Fitting a nanobody to a DUF1885 protein

A phenylalanine on one of the helices of this DUF1885 domain-containing protein, from Bacillaceae, formed the centre of the site, with the starting nanobody gathered around its ring. The structures and binding effects that follow may be plausible, but they were all computed and never measured.

Target: MSLRSYIRLQNQTISIEEVQKMIDDYRQSVQKTGKQLDYSYEEKAFPYSIFTPENQGSGECLYLSSKDPDYHLIRIGIGEEPIPGMKGDLSPYIEISLERNSTFADKGKANELAKYMAKKKQGDLQLFNGRIMHFHK

Starting nanobody: QVQLVESGGGLVQPGGRLRLSCAASGFTDSNYHAQWYRQSPGTERELVAAILDDGSFTDYGDSVKGRFTISRDNAKTTVYLEMNSLKPEDTATYYCSANYLAGRYWGRGTQVTVSS

A model of the two together, with the target as the first chain:
């Protein structure tokens, strides 16, 4: 995996079903905005289908894939990490990962989605280059 | 009404420098991904450089890596292309492109001519 971003949720819980709902909500939001602007472009506002691997071991994830040749694959998973100085406590995060063959368009949509979810959960977003965006207060 | 307006093109000698600007207007925020393309007569339009809305990822065409730098100033809603060590083969019309919401937008282009 060549690029990753993380949404750290502080003290919030997260499930893969909540992640899927946020993705569906984003899709509807972008499609609604596209209709209001009356664009006639062939390019779809959210060109991915969502699927869940059936035989994955530990770790829950979703895949976004597309039949449009300008888009390949985005992986979105959840995980937990130790909180520094708080032994035994874990902080959940959402991970967005792109393979080395991902397109610039994949990276753009992944970044848009990451910001949407981070804003919705008022979390901390670690961007592809390591910079942190804060979506609280 | 979304508009992209390129500027900074011109005539320059080989080895010279130019900075192109792409000023965006009509967007309600700076959440657009941007690219520079170029095209010479009789050729296909080719990607020169690309940058995400927050600058967290950039990419370049092989022929310009190490010589060109894409950047952006979101307070001014402007994307830049710093062009160094210019060669005659860099002669082209340079176009700014943006992906914003569901749409893709193009500027009208600016001419860059590299000639002795």
């Amino acid at each position: 995996m060549s690029l990753r971003s993380y949404i750290r949720l502080q003290n919030q819980t997260i499930s893969i079903e909540e992640v899927q709902k946020m993705i569906d909500d984003y899709r509807q939001s972008v499609q609604k905005t596209g209709k209001q602007l009356d664009y006639s472009y062939e390019e779809k506002a959210f060109p991915y289908s969502i699927f869940t691997p059936e035989n994955q071991g530990s770790g829950e994830c979703l895949y976004l894939s597309s039949k449009d040749p300008d888009y390949h694959l985005i992986r979105i998973g959840i995980g937990e990490e130790p909180i520094p100085g708080m032994k035994g406590d874990l902080s959940p995060y959402i991970e967005i990962s792109l393979e080395r063959n991902s397109t610039f368009a994949d990276k753009g949509k992944a970044n848009e989605l990451a910001k949407y979810m981070a804003k919705k959960k008022q979390g901390d977003l670690q961007l592809f280059n390591g910079r942190i965006m804060h979506f609280h207060k | 009404q979304v508009q992209l307006v390129e500027s900074g093109g011109g005539l320059v000698q080989p080895g010279g420098r130019l900075r192109l600007s792409c000023a965006a207007s009509g967007f309600t925020d700076s959440n657009y991904h941007a690219q520079w393309y170029r095209q010479s007569p009789g050729t296909e339009r080719e990607l020169v450089a690309a940058i995400l809305d927050d600058g967290s990822f950039t990419d370049y065409g092989d022929s310009v890596k190490g010589r060109f730098t894409i950047s952006r100033d979101n307070a001014k809603t402007t994307v830049y292309l710093e062009m160094n060590s210019l060669k005659p083969e860099d002669t082209a019309t340079y176009y700014c492109s943006a992906n914003y919401l569901a749409g893709r937008y193009w500027g009208r282009g600016t001419q860059v001519t590299v000639s002795s």

Residues are numbered sequentially along each chain, with no antibody scheme. The central ring, the target's Phe104, met the binder's His33, Gln35, Ala50, Leu52 and Phe57. The binder's Asp53 and Asp54, in CDR2, paired with the target's Asn111 and Lys115, while CDR3 lay against the target's Thr33, Tyr39 and Ala45. Each mutant was compared with the parent, the best design up to that point.

The first mutant was A34M+A102P+R104Q. The binder's Ala34, in CDR1, grazed the target's Phe104; in CDR3, Ala102 rested on the target's Tyr39 and Ala45, and Arg104 brushed its Tyr41. Predicted binding was greatly reduced. The mutant could not be placed reliably, and no single change could be blamed.

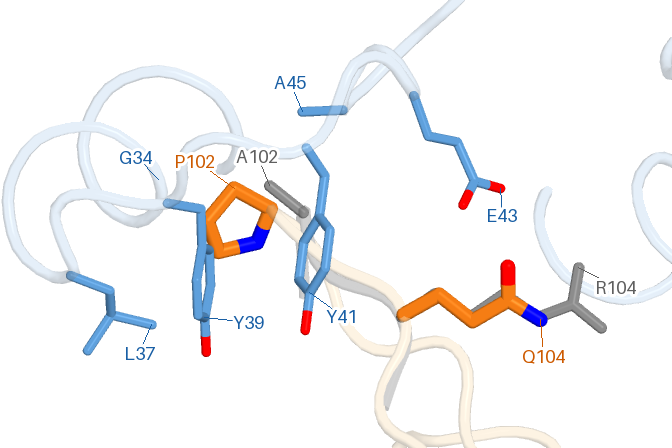
A102P and R104Q laid onto the parent's pose near the target's Tyr39, Tyr41 and Ala45, with old side chains gray, new ones orange and target residues blue. Only one of the repeated predictions is pictured each time, with dashes for its possible hydrogen bonds; the discussion ignores those that don't recur across predictions.

N99L replaced a CDR3 asparagine that had no lasting contact with the target. With it applied, binding was expected to strengthen. Leu99 settled against the target's Phe104 and Ala105, probably because a leucine can cover these nonpolar side chains without burying a polar amide. This mutant became the parent.

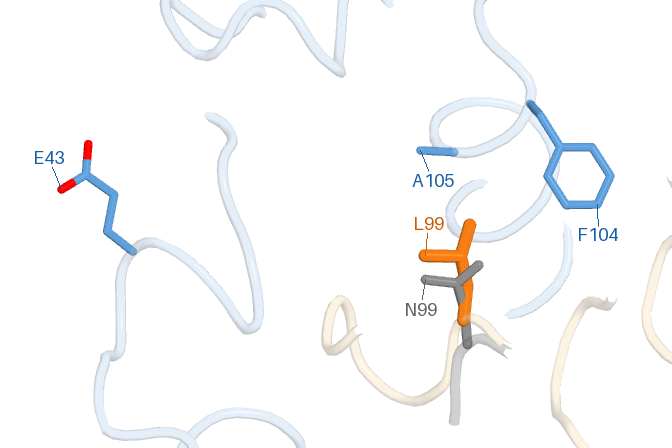
N99L beside the target's Phe104 and Ala105.

In D54T+G103D+Y105R, the binder's Asp54 had held a salt bridge to the target's Lys115 and hydrogen bonds to its Asn111 and, through the binder's backbone, Arg131. Gly103 had been free, and Tyr105 had skimmed the target's Leu37. The modelled complex appeared less stable than the parent's. The pose shifted, leaving Thr54 and Arg105 without steady partners while Asp103 paired with the target's Lys119. Losing the charge at 54 may have contributed.

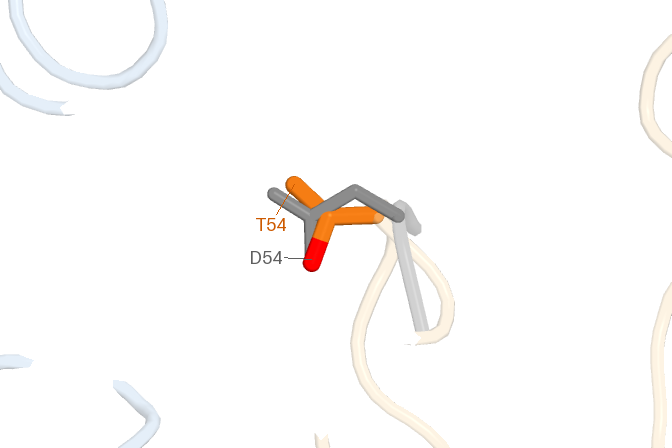
D54T with the parent laid onto the mutant's pose, and no target residue near enough to draw.

I51V shortened a CDR2 isoleucine that only grazed the target's Phe104. The target was predicted to find this an essentially unchanged partner. Valine kept the same faint contact, so the missing carbon had probably done little.

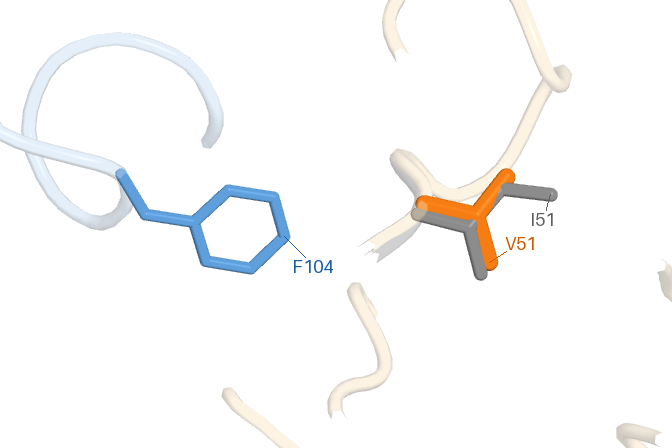
I51V near the target's Phe104.

D54G+G55H+Y105A replaced the binder's Asp54, with its bonds to the target's Asn111, Lys115 and Arg131, along with Gly55, which brushed the target's Asn129 and Arg131, and Tyr105, at the fringe of its Leu37. Predicted binding deteriorated sharply, and no dependable pose emerged. Glycine cannot supply a salt bridge, though the other changes may have added to the loss.

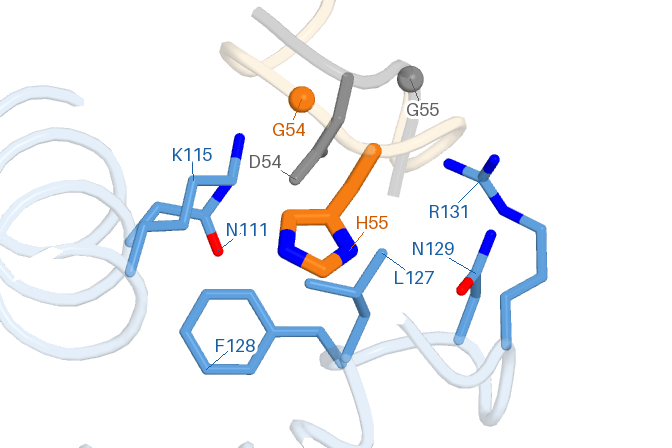
D54G and G55H laid onto the parent's pose near the target's Asn111, Lys115, Asn129 and Arg131.

L101M altered a CDR3 leucine lying on the target's helical residues Val30 and Thr33. Computed binding was about the same. Methionine, similarly nonpolar, kept both contacts, and its backbone gained a hydrogen bond to the target's Lys109 without evident benefit.

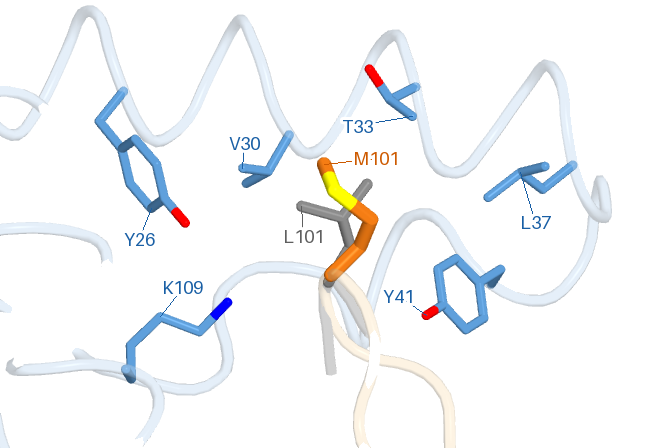
L101M with the target's Val30, Thr33 and Lys109.

I51F+G103D+R104G changed the binder's Ile51, at the edge of the target's Phe104, and Gly103 and Arg104, neither steadily engaged. Binding was expected to weaken greatly. In a different pose, Phe51 had no steady contact, Gly104 brushed the target's Thr33, and Asp103 again found its Lys119. Both mutants carrying G103D had moved, so that charge may have favored another arrangement, but it was never tested alone.

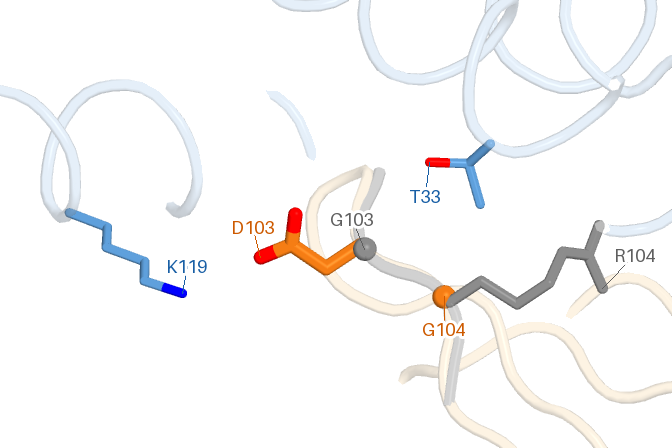
G103D and R104G near the target's Thr33 and Lys119, with the parent laid onto the mutant's pose.

I51T put a small polar residue where the binder's isoleucine skimmed the target's Phe104. The predicted complex appeared as stable as the parent's. Threonine touched the ring just as lightly, suggesting that a small branched side chain was enough here.

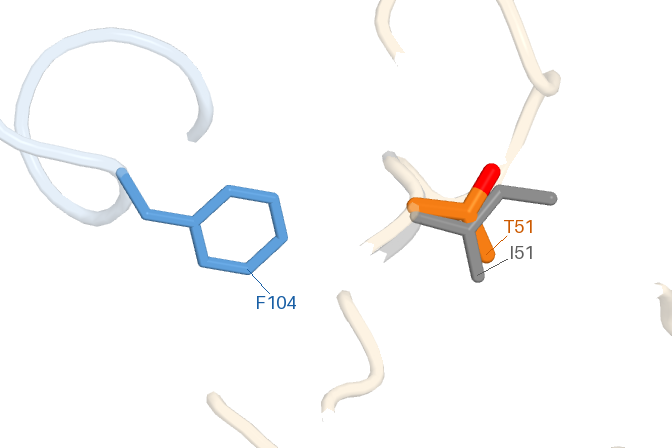
I51T near the target's Phe104.

In D53N+R104E+Y105G, the binder's Asp53 had bonded to the target's Asn111 and Lys115, Arg104 had been unengaged, and Tyr105 had grazed the target's Leu37. The target was predicted to find this a far looser partner, with no trustworthy pose. Asparagine keeps aspartate's shape but lacks the charge for a salt bridge, a plausible cause that could not be separated from the CDR3 changes.

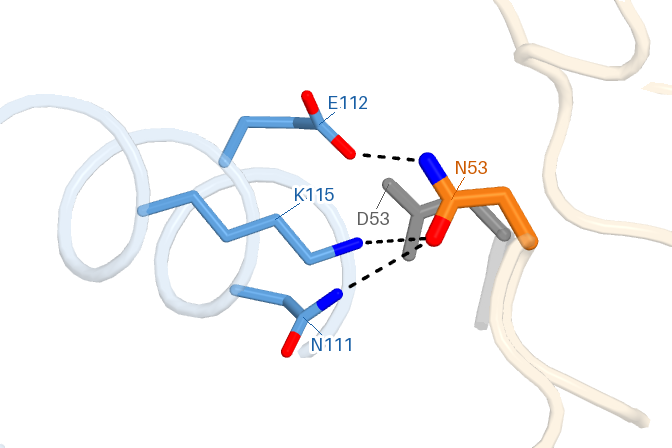
D53N with the target's Asn111, Glu112 and Lys115.

Y32W+A102G+G103F changed the binder's Tyr32 in CDR1 and Gly103 in CDR3, both without steady contacts, and Ala102, which leaned on the target's Ala45. Predicted binding improved. Phe103 lay against the target's loop residues Tyr39 and Tyr41, Gly102 lightly touched its Lys44, Ala45 and Tyr71, and Trp32 stayed unengaged. The binder's Ser56 also gained a hydrogen bond to the target's Asn111. A ring meeting two tyrosines was an attractive explanation, though not an isolated one. The new parent carried all three changes, plus N99L.

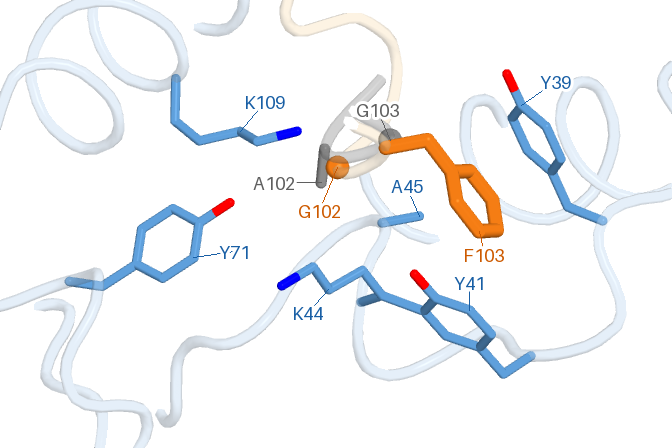
A102G and G103F near the target's Tyr39, Tyr41, Lys44, Ala45 and Tyr71.

A50L+L52K+F103V altered the binder's Ala50, against the target's Phe104; Leu52, against its Phe104, Lys107 and Phe128; and Phe103, against its Tyr39 and Tyr41. Computed binding was greatly reduced, and the placement became uncertain. Crowding at 50, a positive charge beside the target's Lys107, or a smaller side chain at 103 could each have hurt.

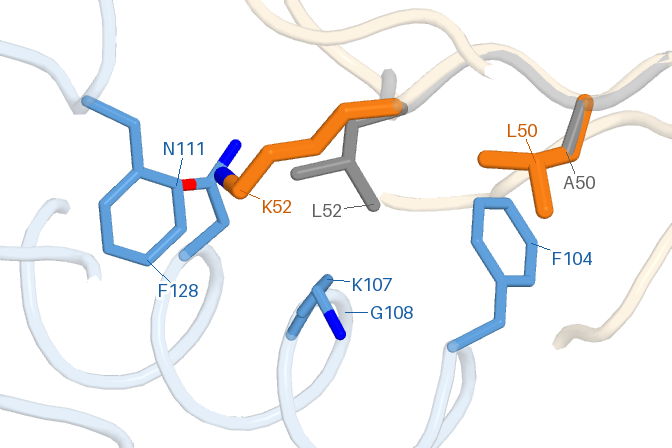
L52K and A50L laid onto the parent's pose near the target's Phe104, Lys107 and Phe128.

D54R reversed the charge of a binder residue that bonded to the target's Asn111, Lys115 and Arg131 and rested on its Leu127. Binding was expected to weaken drastically, and no convincing pose remained. A long positive side chain would face the target's own lysine and arginine. With the threonine and glycine mutants, this suggested that the site favored the acid itself.

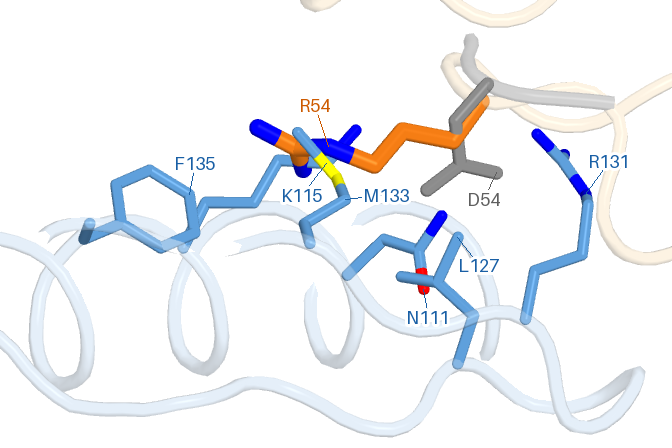
D54R laid onto the parent's pose near the target's Asn111, Lys115, Leu127 and Arg131.

L52A trimmed the binder leucine nestled among the target's Phe104, Lys107 and Phe128. The modelled complex appeared far less stable than the parent's and had no reliable arrangement. Alanine probably could not reach across the space between the rings and the lysine's nonpolar stem.

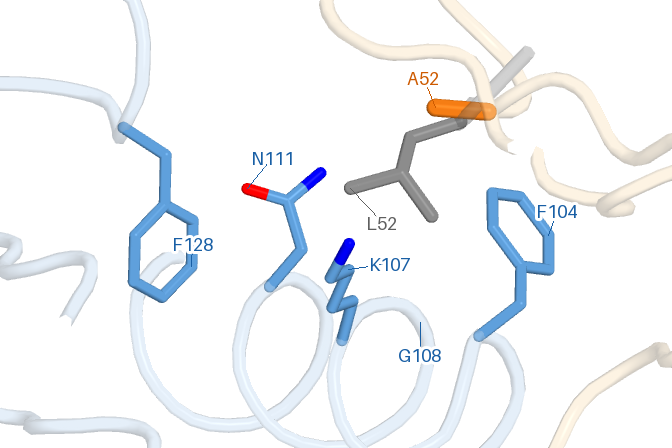
L52A with the target's Phe104, Lys107 and Phe128.

In N31D+G102P+F103L, the binder's Asn31, in CDR1, had rested on the target's Glu112, Gly102 had brushed its Lys44, Ala45 and Tyr71, and Phe103 had met its Tyr39 and Tyr41. The target was predicted to find this a comparable partner. Asp31 only grazed Glu112, as might be expected of like charges, and Leu103 kept just Tyr41, but Pro102 pressed against Tyr41, Lys44 and Ala45. Elsewhere, the binder's His33 and Ser56 lost hydrogen bonds to the target's Gly108 and Asn111, while Ser56 gained a backbone bond to its Asn129. Gains and losses may have cancelled.

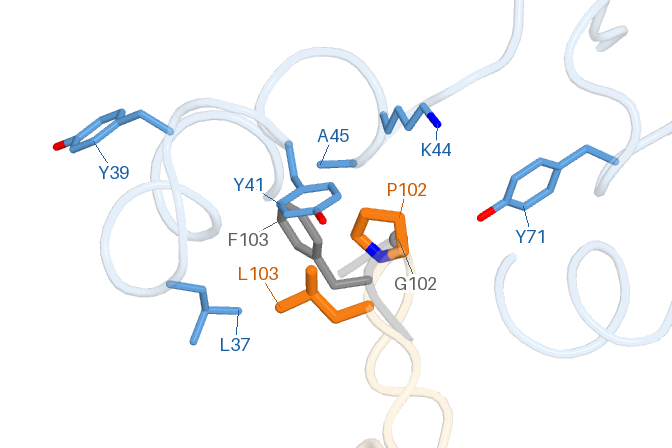
G102P and F103L near the target's Tyr39, Tyr41, Lys44 and Ala45.

L52Y placed an aromatic ring where the binder's leucine met the target's Phe104, Lys107 and Phe128. Predicted binding deteriorated severely, with no credible pose. Tyrosine was probably too long and rigid for the space, so extra bulk appeared no more welcome than a gap.

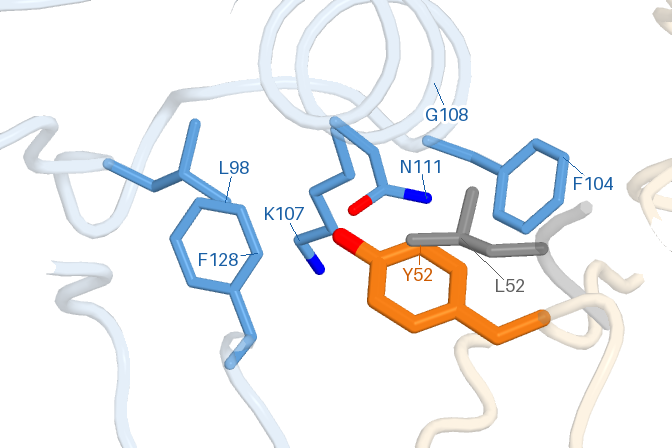
L52Y among the target's Phe104, Lys107, Asn111 and Phe128.

L52G removed that same binder side chain from between the target's Phe104, Lys107 and Phe128. Computed binding was greatly reduced, and again the binder could not be placed with confidence. As with alanine, an unfilled space was the likely cost, perhaps compounded by a more flexible backbone.

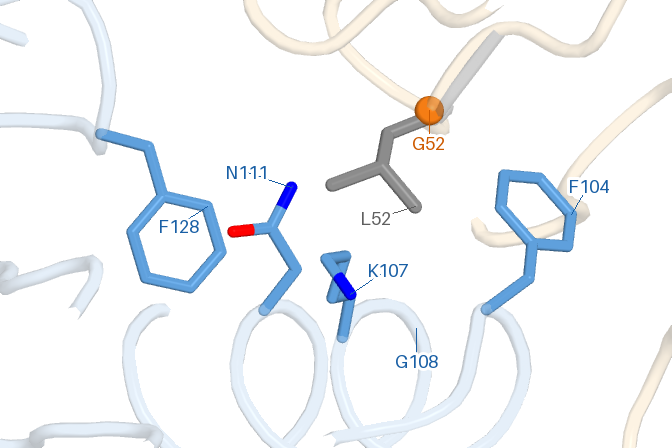
L52G laid onto the parent's pose near the target's Phe104, Lys107 and Phe128.

L101F enlarged the binder leucine on the target's Val30 and Thr33. Binding was expected to persist much as before. Phe101 kept only Val30, while the binder's Ser56 lost its bond to the target's Asn111 and Phe103 lost the target's Tyr39. Position 101 seemed to accept several large nonpolar side chains equally.

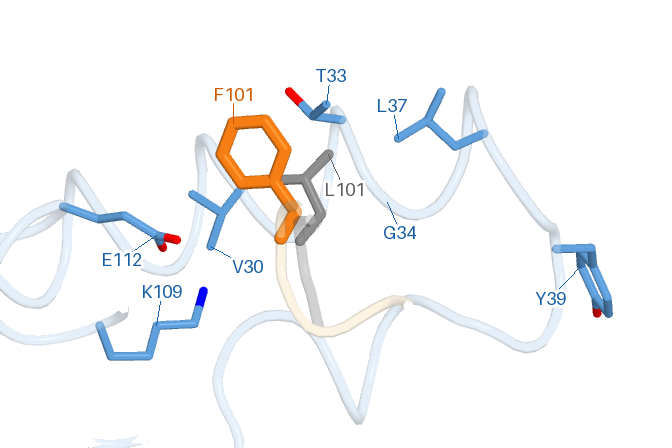
L101F near the target's Val30, Thr33 and Leu37.

G55Q+G102L+Y105W replaced the binder's Gly55, which skimmed the target's Asn129 and Arg131; Gly102, which skimmed its Lys44, Ala45 and Tyr71; and Tyr105, which in this parent lay on and hydrogen-bonded to its Tyr39. The predicted complex appeared about as stable as the parent's. Gln55 stayed peripheral, and Leu102 reached the target's Pro47, Tyr71, Ala105 and Lys109. Trp105 had no steady contact and the binder's Ser56 lost its bond to the target's Asn111, perhaps offsetting the new packing.

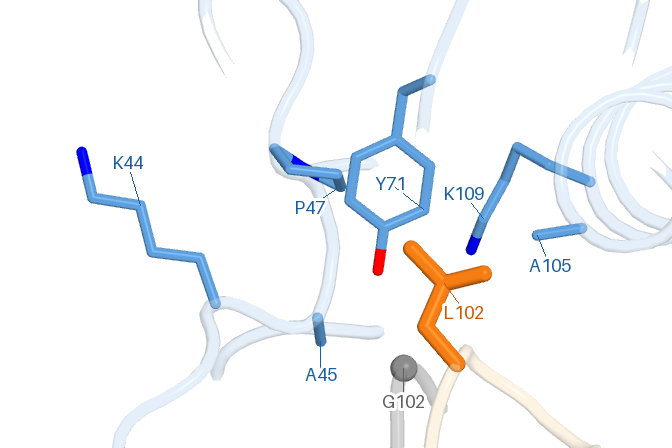
G102L with the target's Pro47, Tyr71, Ala105 and Lys109.

The best design overall was Y32W+N99L+A102G+G103F. It was predicted to bind far better than the starting nanobody, with a confidently modelled interface.

Final nanobody: QVQLVESGGGLVQPGGRLRLSCAASGFTDSNWHAQWYRQSPGTERELVAAILDDGSFTDYGDSVKGRFTISRDNAKTTVYLEMNSLKPEDTATYYCSALYLGFRYWGRGTQVTVSS

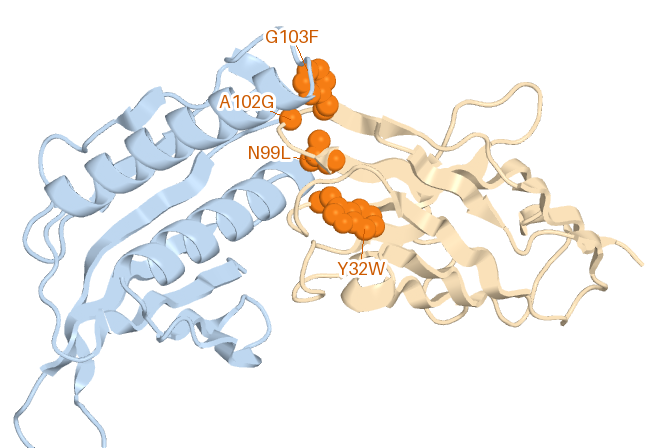
The whole final complex, with the target pale blue, the binder pale orange and the side chains that differ from the start as orange spheres.

For this target, the predictions favored a close nonpolar fit around its Phe104, with acids beside its Asn111 and Lys115. The binder's Leu52 and Asp54 had the clearest support: alanine, glycine or tyrosine at 52, or arginine at 54, each sufficed to cause a large predicted loss. Asp53 also looked worth keeping, though it was only changed in combination. The binder's His33, Gln35 and Phe57 lined the target's Phe104 but were never varied.

In CDR3, the predictions favored leucine at 99, by the target's Ala105, and probably a sizeable nonpolar side chain at 103, toward its Tyr39 and Tyr41. Position 101 accepted leucine, methionine or phenylalanine, position 51 accepted valine or threonine, and position 102 took varied side chains alongside other changes. They argued against resizing the side chain at 52, giving up the CDR2 acids and, more tentatively, placing an acid at 103.